# Fitting a minibinder to a ribonuclease P protein

Near the end of a helix on this target sits a glycine, flanked by a leucine and an arginine. With no side chain, it leaves room for a partner to lie close against the backbone. The target is the ribonuclease P protein component from an unclassified Candidatus Peregrinibacteria organism, possibly just one domain of it.

Target sequence: MLKKIHRLTTKEVKRVLGRNRQFATAFFLVKFLVNRQKFSRFSILVSAKLDNRATQRNLIRRRAYEAIRRNWDKLNSTTDAILIAKRQIIGISYAEIEKDILNLFDKLEKETGRKSEISNS

Starting binder, 73 residues: QSFEELVESAKFLLQFMIENDEDLEELAKKFSPEYVRVFERLLTLFRSGELAKMSREEFELFRDFFLEVYDGQ

In silico complex, binder last:
């Protein structure tokens, strides 16, 4: 599970929601800002409309957070980002979520700067 | 945070809620009348190309409503 310091609080999510930087991946709509921390932070939002079962929504969140945690060393940006699950995430495998998270990391890097200027992990 | 940024964010979030097929009647059953009224007003402004008439206070209510609907906790 992703560490609590790497997850956004409600106040931080509200700050990101007021910004106009965004993109989409296959399974997420992403809003973000460049933060002043030493590390990225994330929040995964899953609507009850996607699945009315809390256990299934929590499974989506856990899989997304796990994919982020497992691939932390491939994250070359320092952002606060909210990931809003799209309908297309329903029924897909962990492997497909993980592939999309890696693509999302590449997009965050592209949007916020050059790879060589973010040298640590 | 400029007002133009808030308007652009609101457009993005409203478009997402439209694409996610959010329904005013369903939302009215689950959420406060104040939240549903601001959402309906901002949808009306958005559809007419007048979202710049939104106030900062209306954005804040809409943002809070959006989080109630899409809780990430």
């Amino acid at each position: 599970m992703l560490k609590k310091i790497h997850r956004l609080t409600t106040k931080e999510v509200k700050r990101v929601l007021g910004r106009n930087r965004q993109f989409a991946t296959a399974f997420f709509l992403v809003k973000f800002l460049v933060n002043r921390q030493k590390f990225s932070r994330f929040s995964i939002l899953v609507s009850a409309k996607l699945d009315n079962r809390a256990t299934q929504r929590n499974l989506i969140r856990r899989r997304a957070y796990e994919a982020i945690r497992r691939n932390w060393d491939k994250l070359n940006s320092t952002t606060d980002a909210i990931l809003i699950a799209k309908r297309q995430i329903i029924g897909i495998s962990y492997a497909e979520i993980e592939k999309d998270i890696l693509n999302l990391f590449d997009k965050l890097e592209k949007e916020t700067g050059r790879k060589s200027e973010i040298s640590n992990s | 945070q400029s007002f133009e940024e808030l308007v652009e964010s609101a457009k993005f979030l409203l478009q997402f809620m439209i694409e996610n097929d959010e329904d005013l009647e369903e939302l009215a059953k689950k959420f406060s009348p104040e939240y549903v009224r601001v959402f309906e007003r901002l949808l009306t402004l958005f559809r007419s190309g007048e979202l710049a008439k939104m106030s900062r206070e209306e954005f804040e209510l809409f943002r809070d409503f959006f989080l109630e609907v899409y809780d990430g906790q």

The binder met that glycine, G18, and the surrounding surface mainly through its first and fourth helices. Each trial changed the parent, meaning the best design so far. All structures and outcomes here were computed by a prediction model, and none was measured in an assay.

## Trial 1: D64Y

Binder D64, on the fourth helix, formed a salt bridge with target K14. The predicted call for D64Y was reduced binding. The tyrosine rested against K14, but that packing apparently could not make up for the lost charge pair.

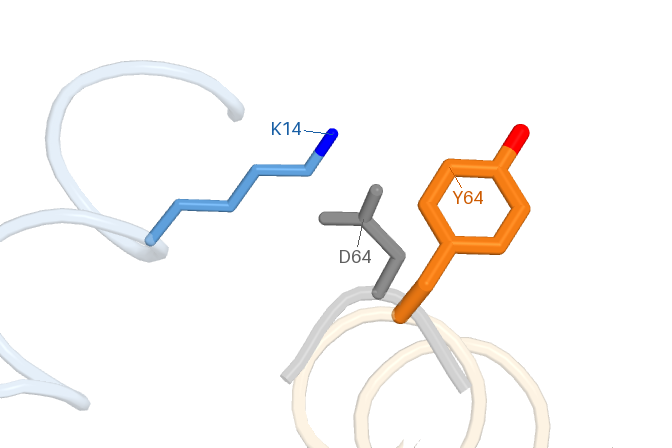
D64Y beside target K14, with the old side chain gray, the new one orange and target residues blue. Here and below, any dashes link polar atoms that lie close in one sampled model; some don't hold up in repeat predictions, and the text doesn't count them.

## Trial 2: D64E

D64E lengthened the same K14 partner by one carbon. After this mutation, predicted affinity was about level with the parent's. The salt bridge survived, suggesting that charge mattered more here than reach.

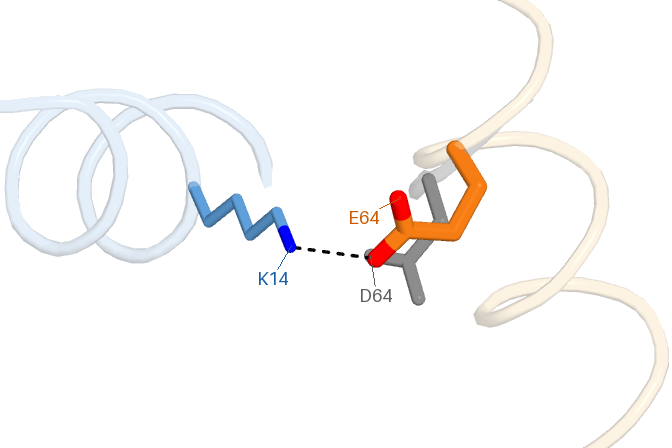
D64E beside target K14.

## Trial 3: E5D

Binder E5, on the first helix, paired with target R19. For E5D, the computed binding call was essentially unchanged. The shorter acid gave up the salt bridge and hydrogen-bonded to target N20, while binder Q1 picked up contacts nearby. These may have offset the loss.

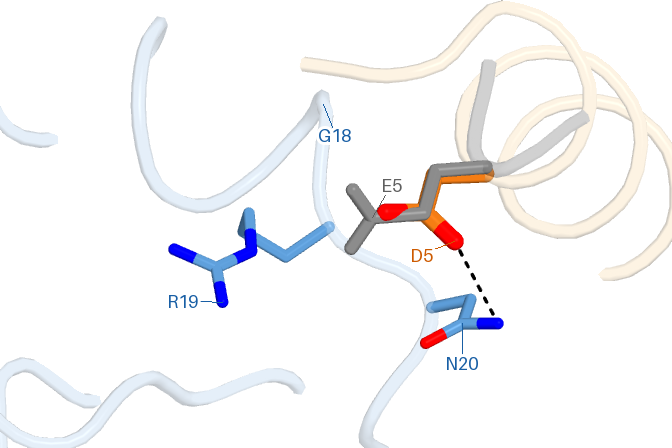
E5D with target G18, R19 and N20.

## Trial 4: S9D

Binder S9 lay against target G18 and hydrogen-bonded to K31 and the backbone of L17. The S9D variant lost a great deal of predicted affinity. The model could not place it with confidence. Aspartate is larger and lacks serine's hydroxyl donor, so it probably suited this tight spot poorly, even with a lysine nearby.

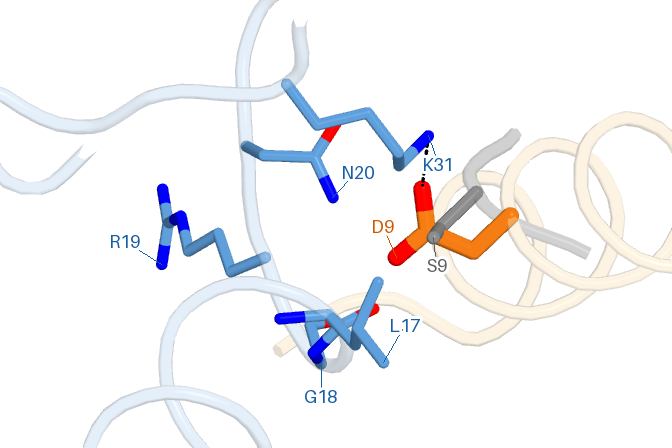
S9D with target L17, G18, R19, N20 and K31.

## Trial 5: Y70R

Binder Y70, just past the fourth helix, rested on target L45 and S47. With Y70R present, the modelled hold loosened sharply, and no reliable pose emerged. Replacing a flat ring with a flexible cation likely cost packing and added positive charge near an already basic surface.

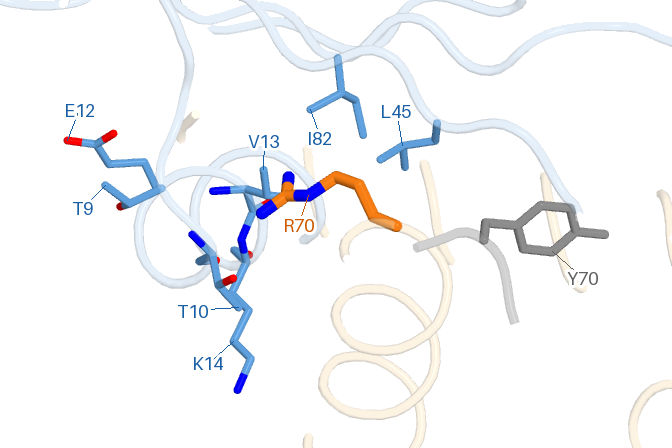
Y70R laid onto the parent's pose, near target V13, K14 and L45.

## Trial 6: G72E

Binder G72, in the tail, only grazed target R61. G72E was predicted to do little to binding. The glutamate formed a salt bridge with target R57, but exposed charge pairs often gain little over contact with water, which may explain the flat result.

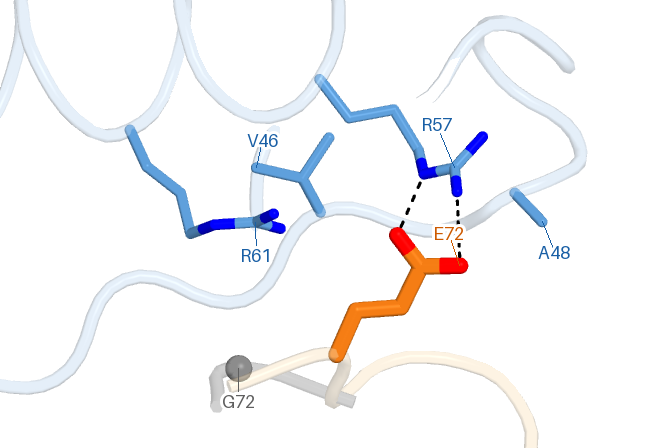
G72E near target R57 and R61, with the old binder laid onto the new pose.

## Trial 7: F66Q

Binder F66, on the fourth helix, leaned on target L17 and I84. After F66Q, predicted affinity fell below the parent's. The pose was uncertain, but a polar amide is plausibly a poor partner for these hydrocarbon side chains.

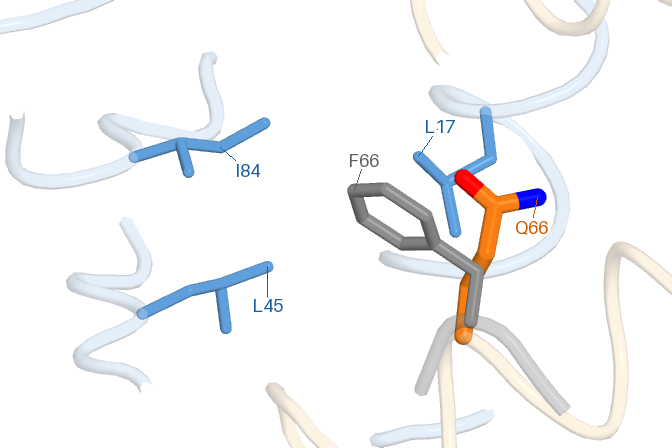
F66Q laid onto the parent's pose, with target L17, L45 and I84.

## Trial 8: Q1L

Q1, at the binder's N-terminus, touched target G18. The computed call for Q1L was weakened binding. Leucine only brushed R19, and binder L6 lost its own contact with G18. This end of the binder may prefer a polar side chain.

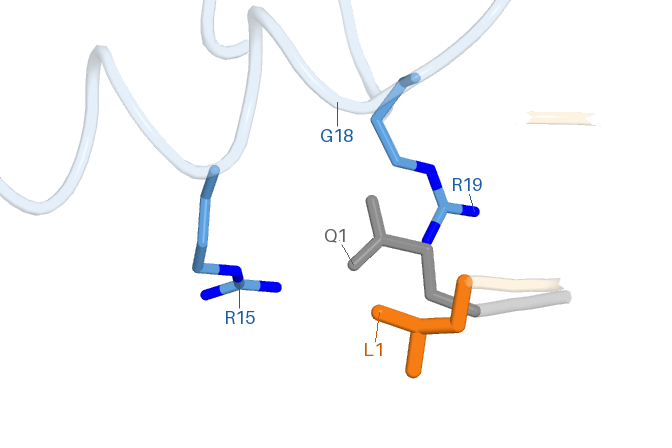
Q1L with target R15, G18 and R19.

## Trial 9: L13Y

Binder L13, on the first helix, sat against target L17 and K31. The L13Y variant lost much of its predicted affinity. With no trustworthy pose to inspect, crowding by the larger ring was only a reasonable guess.

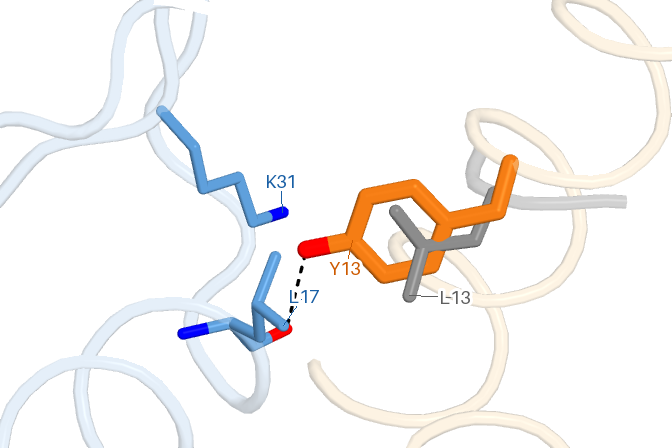
L13Y with target L17 and K31.

## Trial 10: D21N

Binder D21, in a loop, hydrogen-bonded through its backbone to target K49. With D21N in place, the modelled grip held about steady. Asparagine kept that bond, as one might expect of a contact that does not use the side chain.

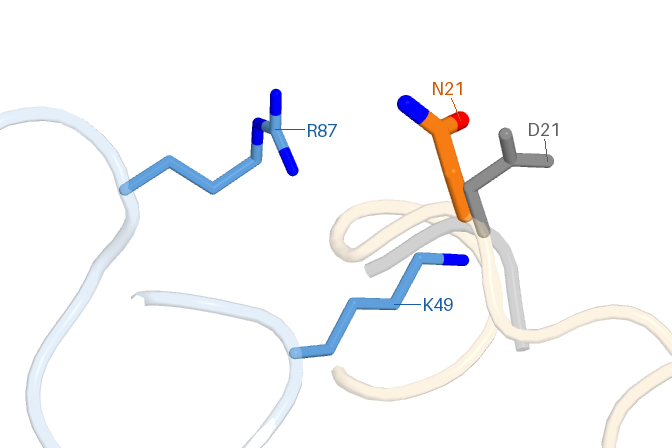
D21N with target K49 and R87.

## Trial 11: E22S

Next along that loop, binder E22 made only glancing contact with target S47 and K49. The prediction for E22S was no real change in binding. Serine still skimmed K49, and binder D21 traded its hydrogen bond to that lysine for packing. The glutamate seemed to contribute little in this parent.

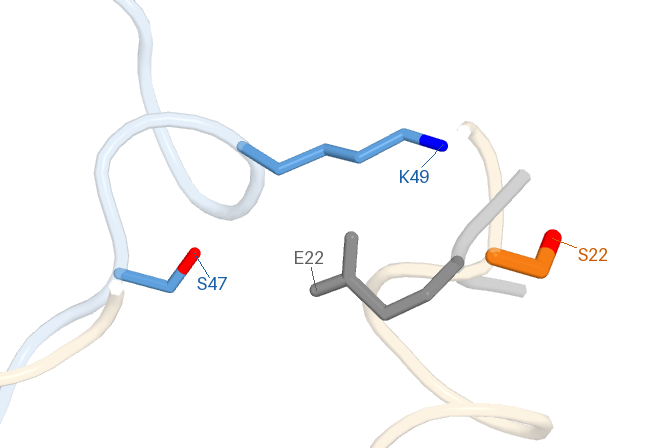
E22S with target S47 and K49.

## Trial 12: Q1M

Q1M put a flexible, nonpolar chain where binder Q1 met target G18. Afterward, the binder showed a loss in predicted affinity. Methionine packed against both G18 and R19, so the contacts did not explain the drop. Like leucine, though, it lacks glutamine's hydrogen-bonding amide.

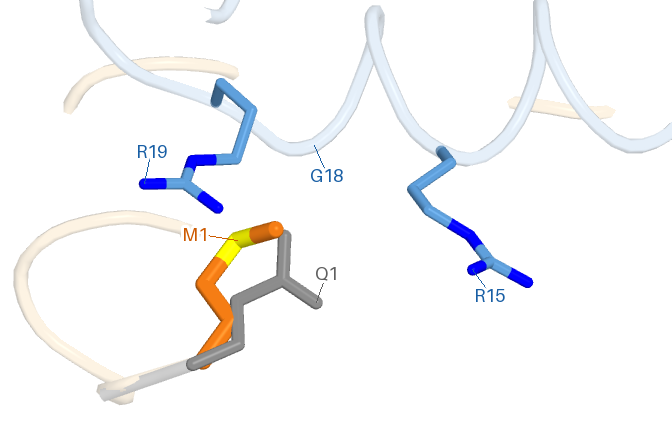
Q1M with target R15, G18 and R19.

## Trial 13: L6K

Binder L6, on the first helix, also covered target G18. For L6K, the computed call was much weaker binding, without a dependable pose. Lysine probably lost leucine's snug fit while bringing positive charge toward target K14, R15 and R19.

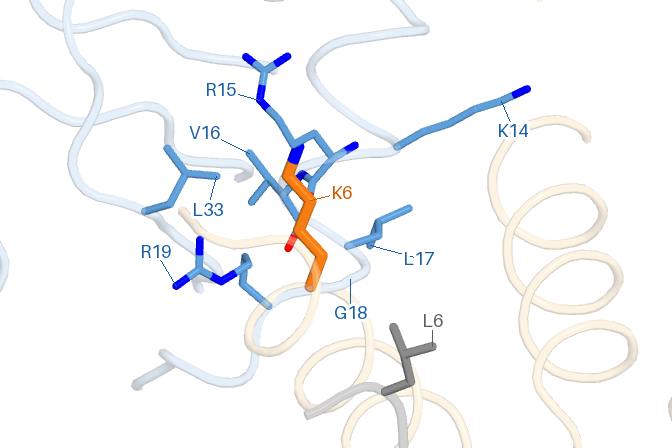
L6K laid onto the parent's pose, with target K14, R15, G18 and R19.

## Trial 14: G72Y

G72Y placed a ring on the binder's tail, where glycine had scarcely reached target R61. This variant gained predicted affinity and became the parent. The tyrosine hydrogen-bonded to target T10 and packed on T10, V13 and L45, while binder V69 gained a backbone bond to target A48. Covering this largely nonpolar patch likely offered something that neither glycine nor glutamate could.

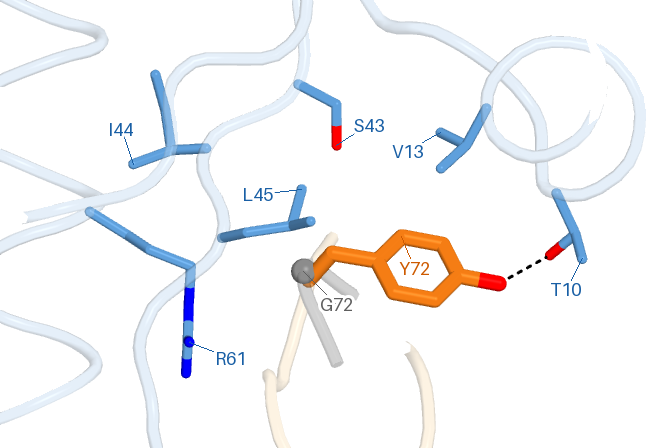
G72Y with target T10, V13, L45 and R61.

## Trial 15: F66L

In the new parent, binder F66 touched target L17, L45 and I84. With F66L present, the modelled hold tightened, and the mutation was carried forward.

Leucine itself hardly touched L17, but the backbones of binder Y72 and Q73 gained hydrogen bonds to target S43 and R61, respectively. A smaller residue may have let the tail settle while preserving the hydrophobic character that glutamine had lacked.

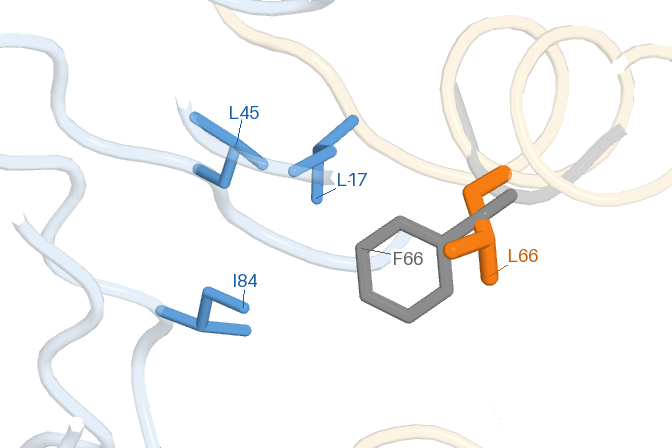
F66L with target L17, L45 and I84.

## Trial 16: N20E

Binder N20, at the end of the first helix, hydrogen-bonded to the backbone of target R87. N20E was predicted to enhance binding, and it joined G72Y and F66L in the parent. Glutamate kept the bond and also packed against K86 and R87. Its length and negative charge probably suited this basic pair, although no salt bridge appeared.

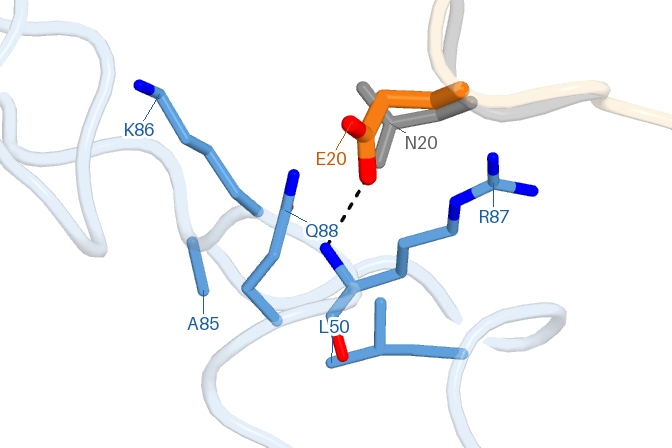
N20E with target K86, R87 and Q88.

## Trial 17: L27H

Binder L27, on the second helix, had no consistent contact with the target. After L27H, predicted affinity dropped far below the parent's. Histidine made no lasting contact either, yet binder E8, S9 and E22 lost interactions with target N20, G18 and S47, respectively. The mutation may have disturbed the binder's own packing.

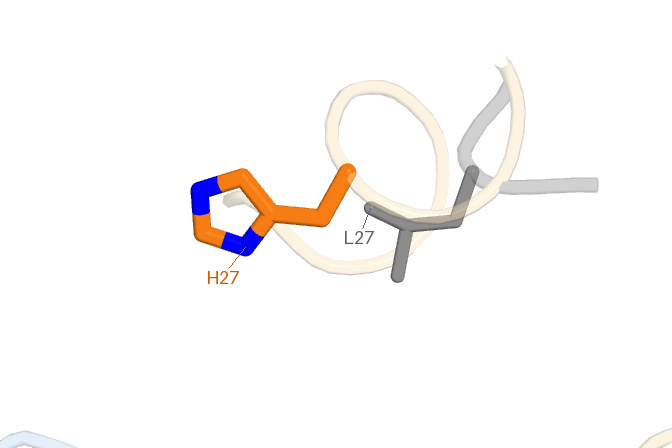
L27H with the old binder laid onto the new pose and no target residue close enough to draw.

## Trial 18: L13W

Binder L13 still rested on target L17 and K31. The computed call for L13W was greatly weakened binding. Tryptophan kept those contacts and reached I84, but binder E20 lost its packing on K86 and R87, and binder E8 lost its bond to target N20. The bulky ring may have shifted the whole first helix.

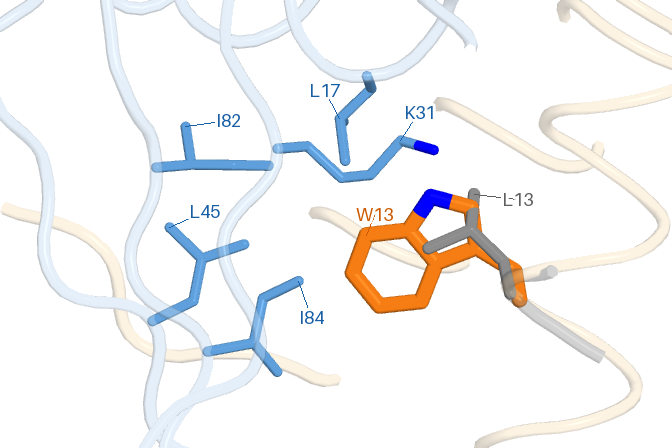
L13W with target L17, K31 and I84.

## Trial 19: L13Y

L13Y was tried again, now in the three-mutation parent, where binder L13 contacted target L17 and K31. The variant suffered a large loss of predicted affinity. Tyrosine retained both contacts, reached I84 and hydrogen-bonded to the L17 backbone. However, binder E5, E8 and E22 lost contacts with target R19, N20 and S47, respectively. As with tryptophan, local gains seemed to come at the expense of the wider fit.

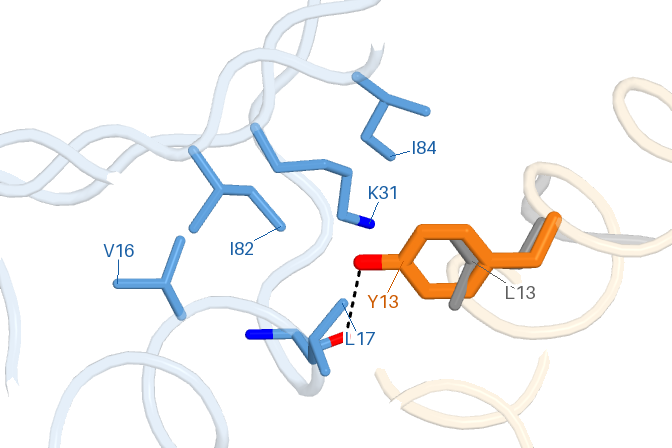
L13Y with target L17, K31 and I84.

## The resulting design

The best design came from trial 16 and carried N20E+F66L+G72Y. Its predicted binding was far better than the starting binder's, and its modelled interface was confident.

Final binder: QSFEELVESAKFLLQFMIEEDEDLEELAKKFSPEYVRVFERLLTLFRSGELAKMSREEFELFRDFLLEVYDYQ

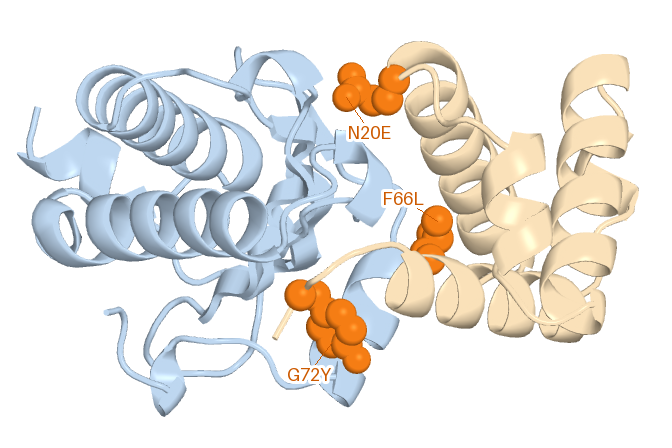
The whole final complex, with the target pale blue, the binder pale orange and the side chains that differ from the start as orange spheres.

## What this target wants

The predictions favor a close fit around target L17, G18 and K31, supplied by leucines at binder positions 6 and 13 and a small serine at 9. Position 66 appears to need a hydrophobic residue, with leucine preferred to phenylalanine once Y72 is present. In the tail, the model favors tyrosines at 70, against target L45 and S47, and at 72, over T10, V13 and L45.

Around that center, the predictions favor an acid at binder position 64 for target K14, glutamate at 20 beside target K86 and R87, and glutamine at 1. Positions 5, 21 and 22 tolerated the polar swaps tried.

They argue against lysine at binder position 6, aspartate at 9, aromatic rings at 13, tyrosine at 64, glutamine at 66, arginine at 70 and greasy residues at 1. They also favor leaving binder L27 alone, since a residue away from the target may still support the shape that fits it.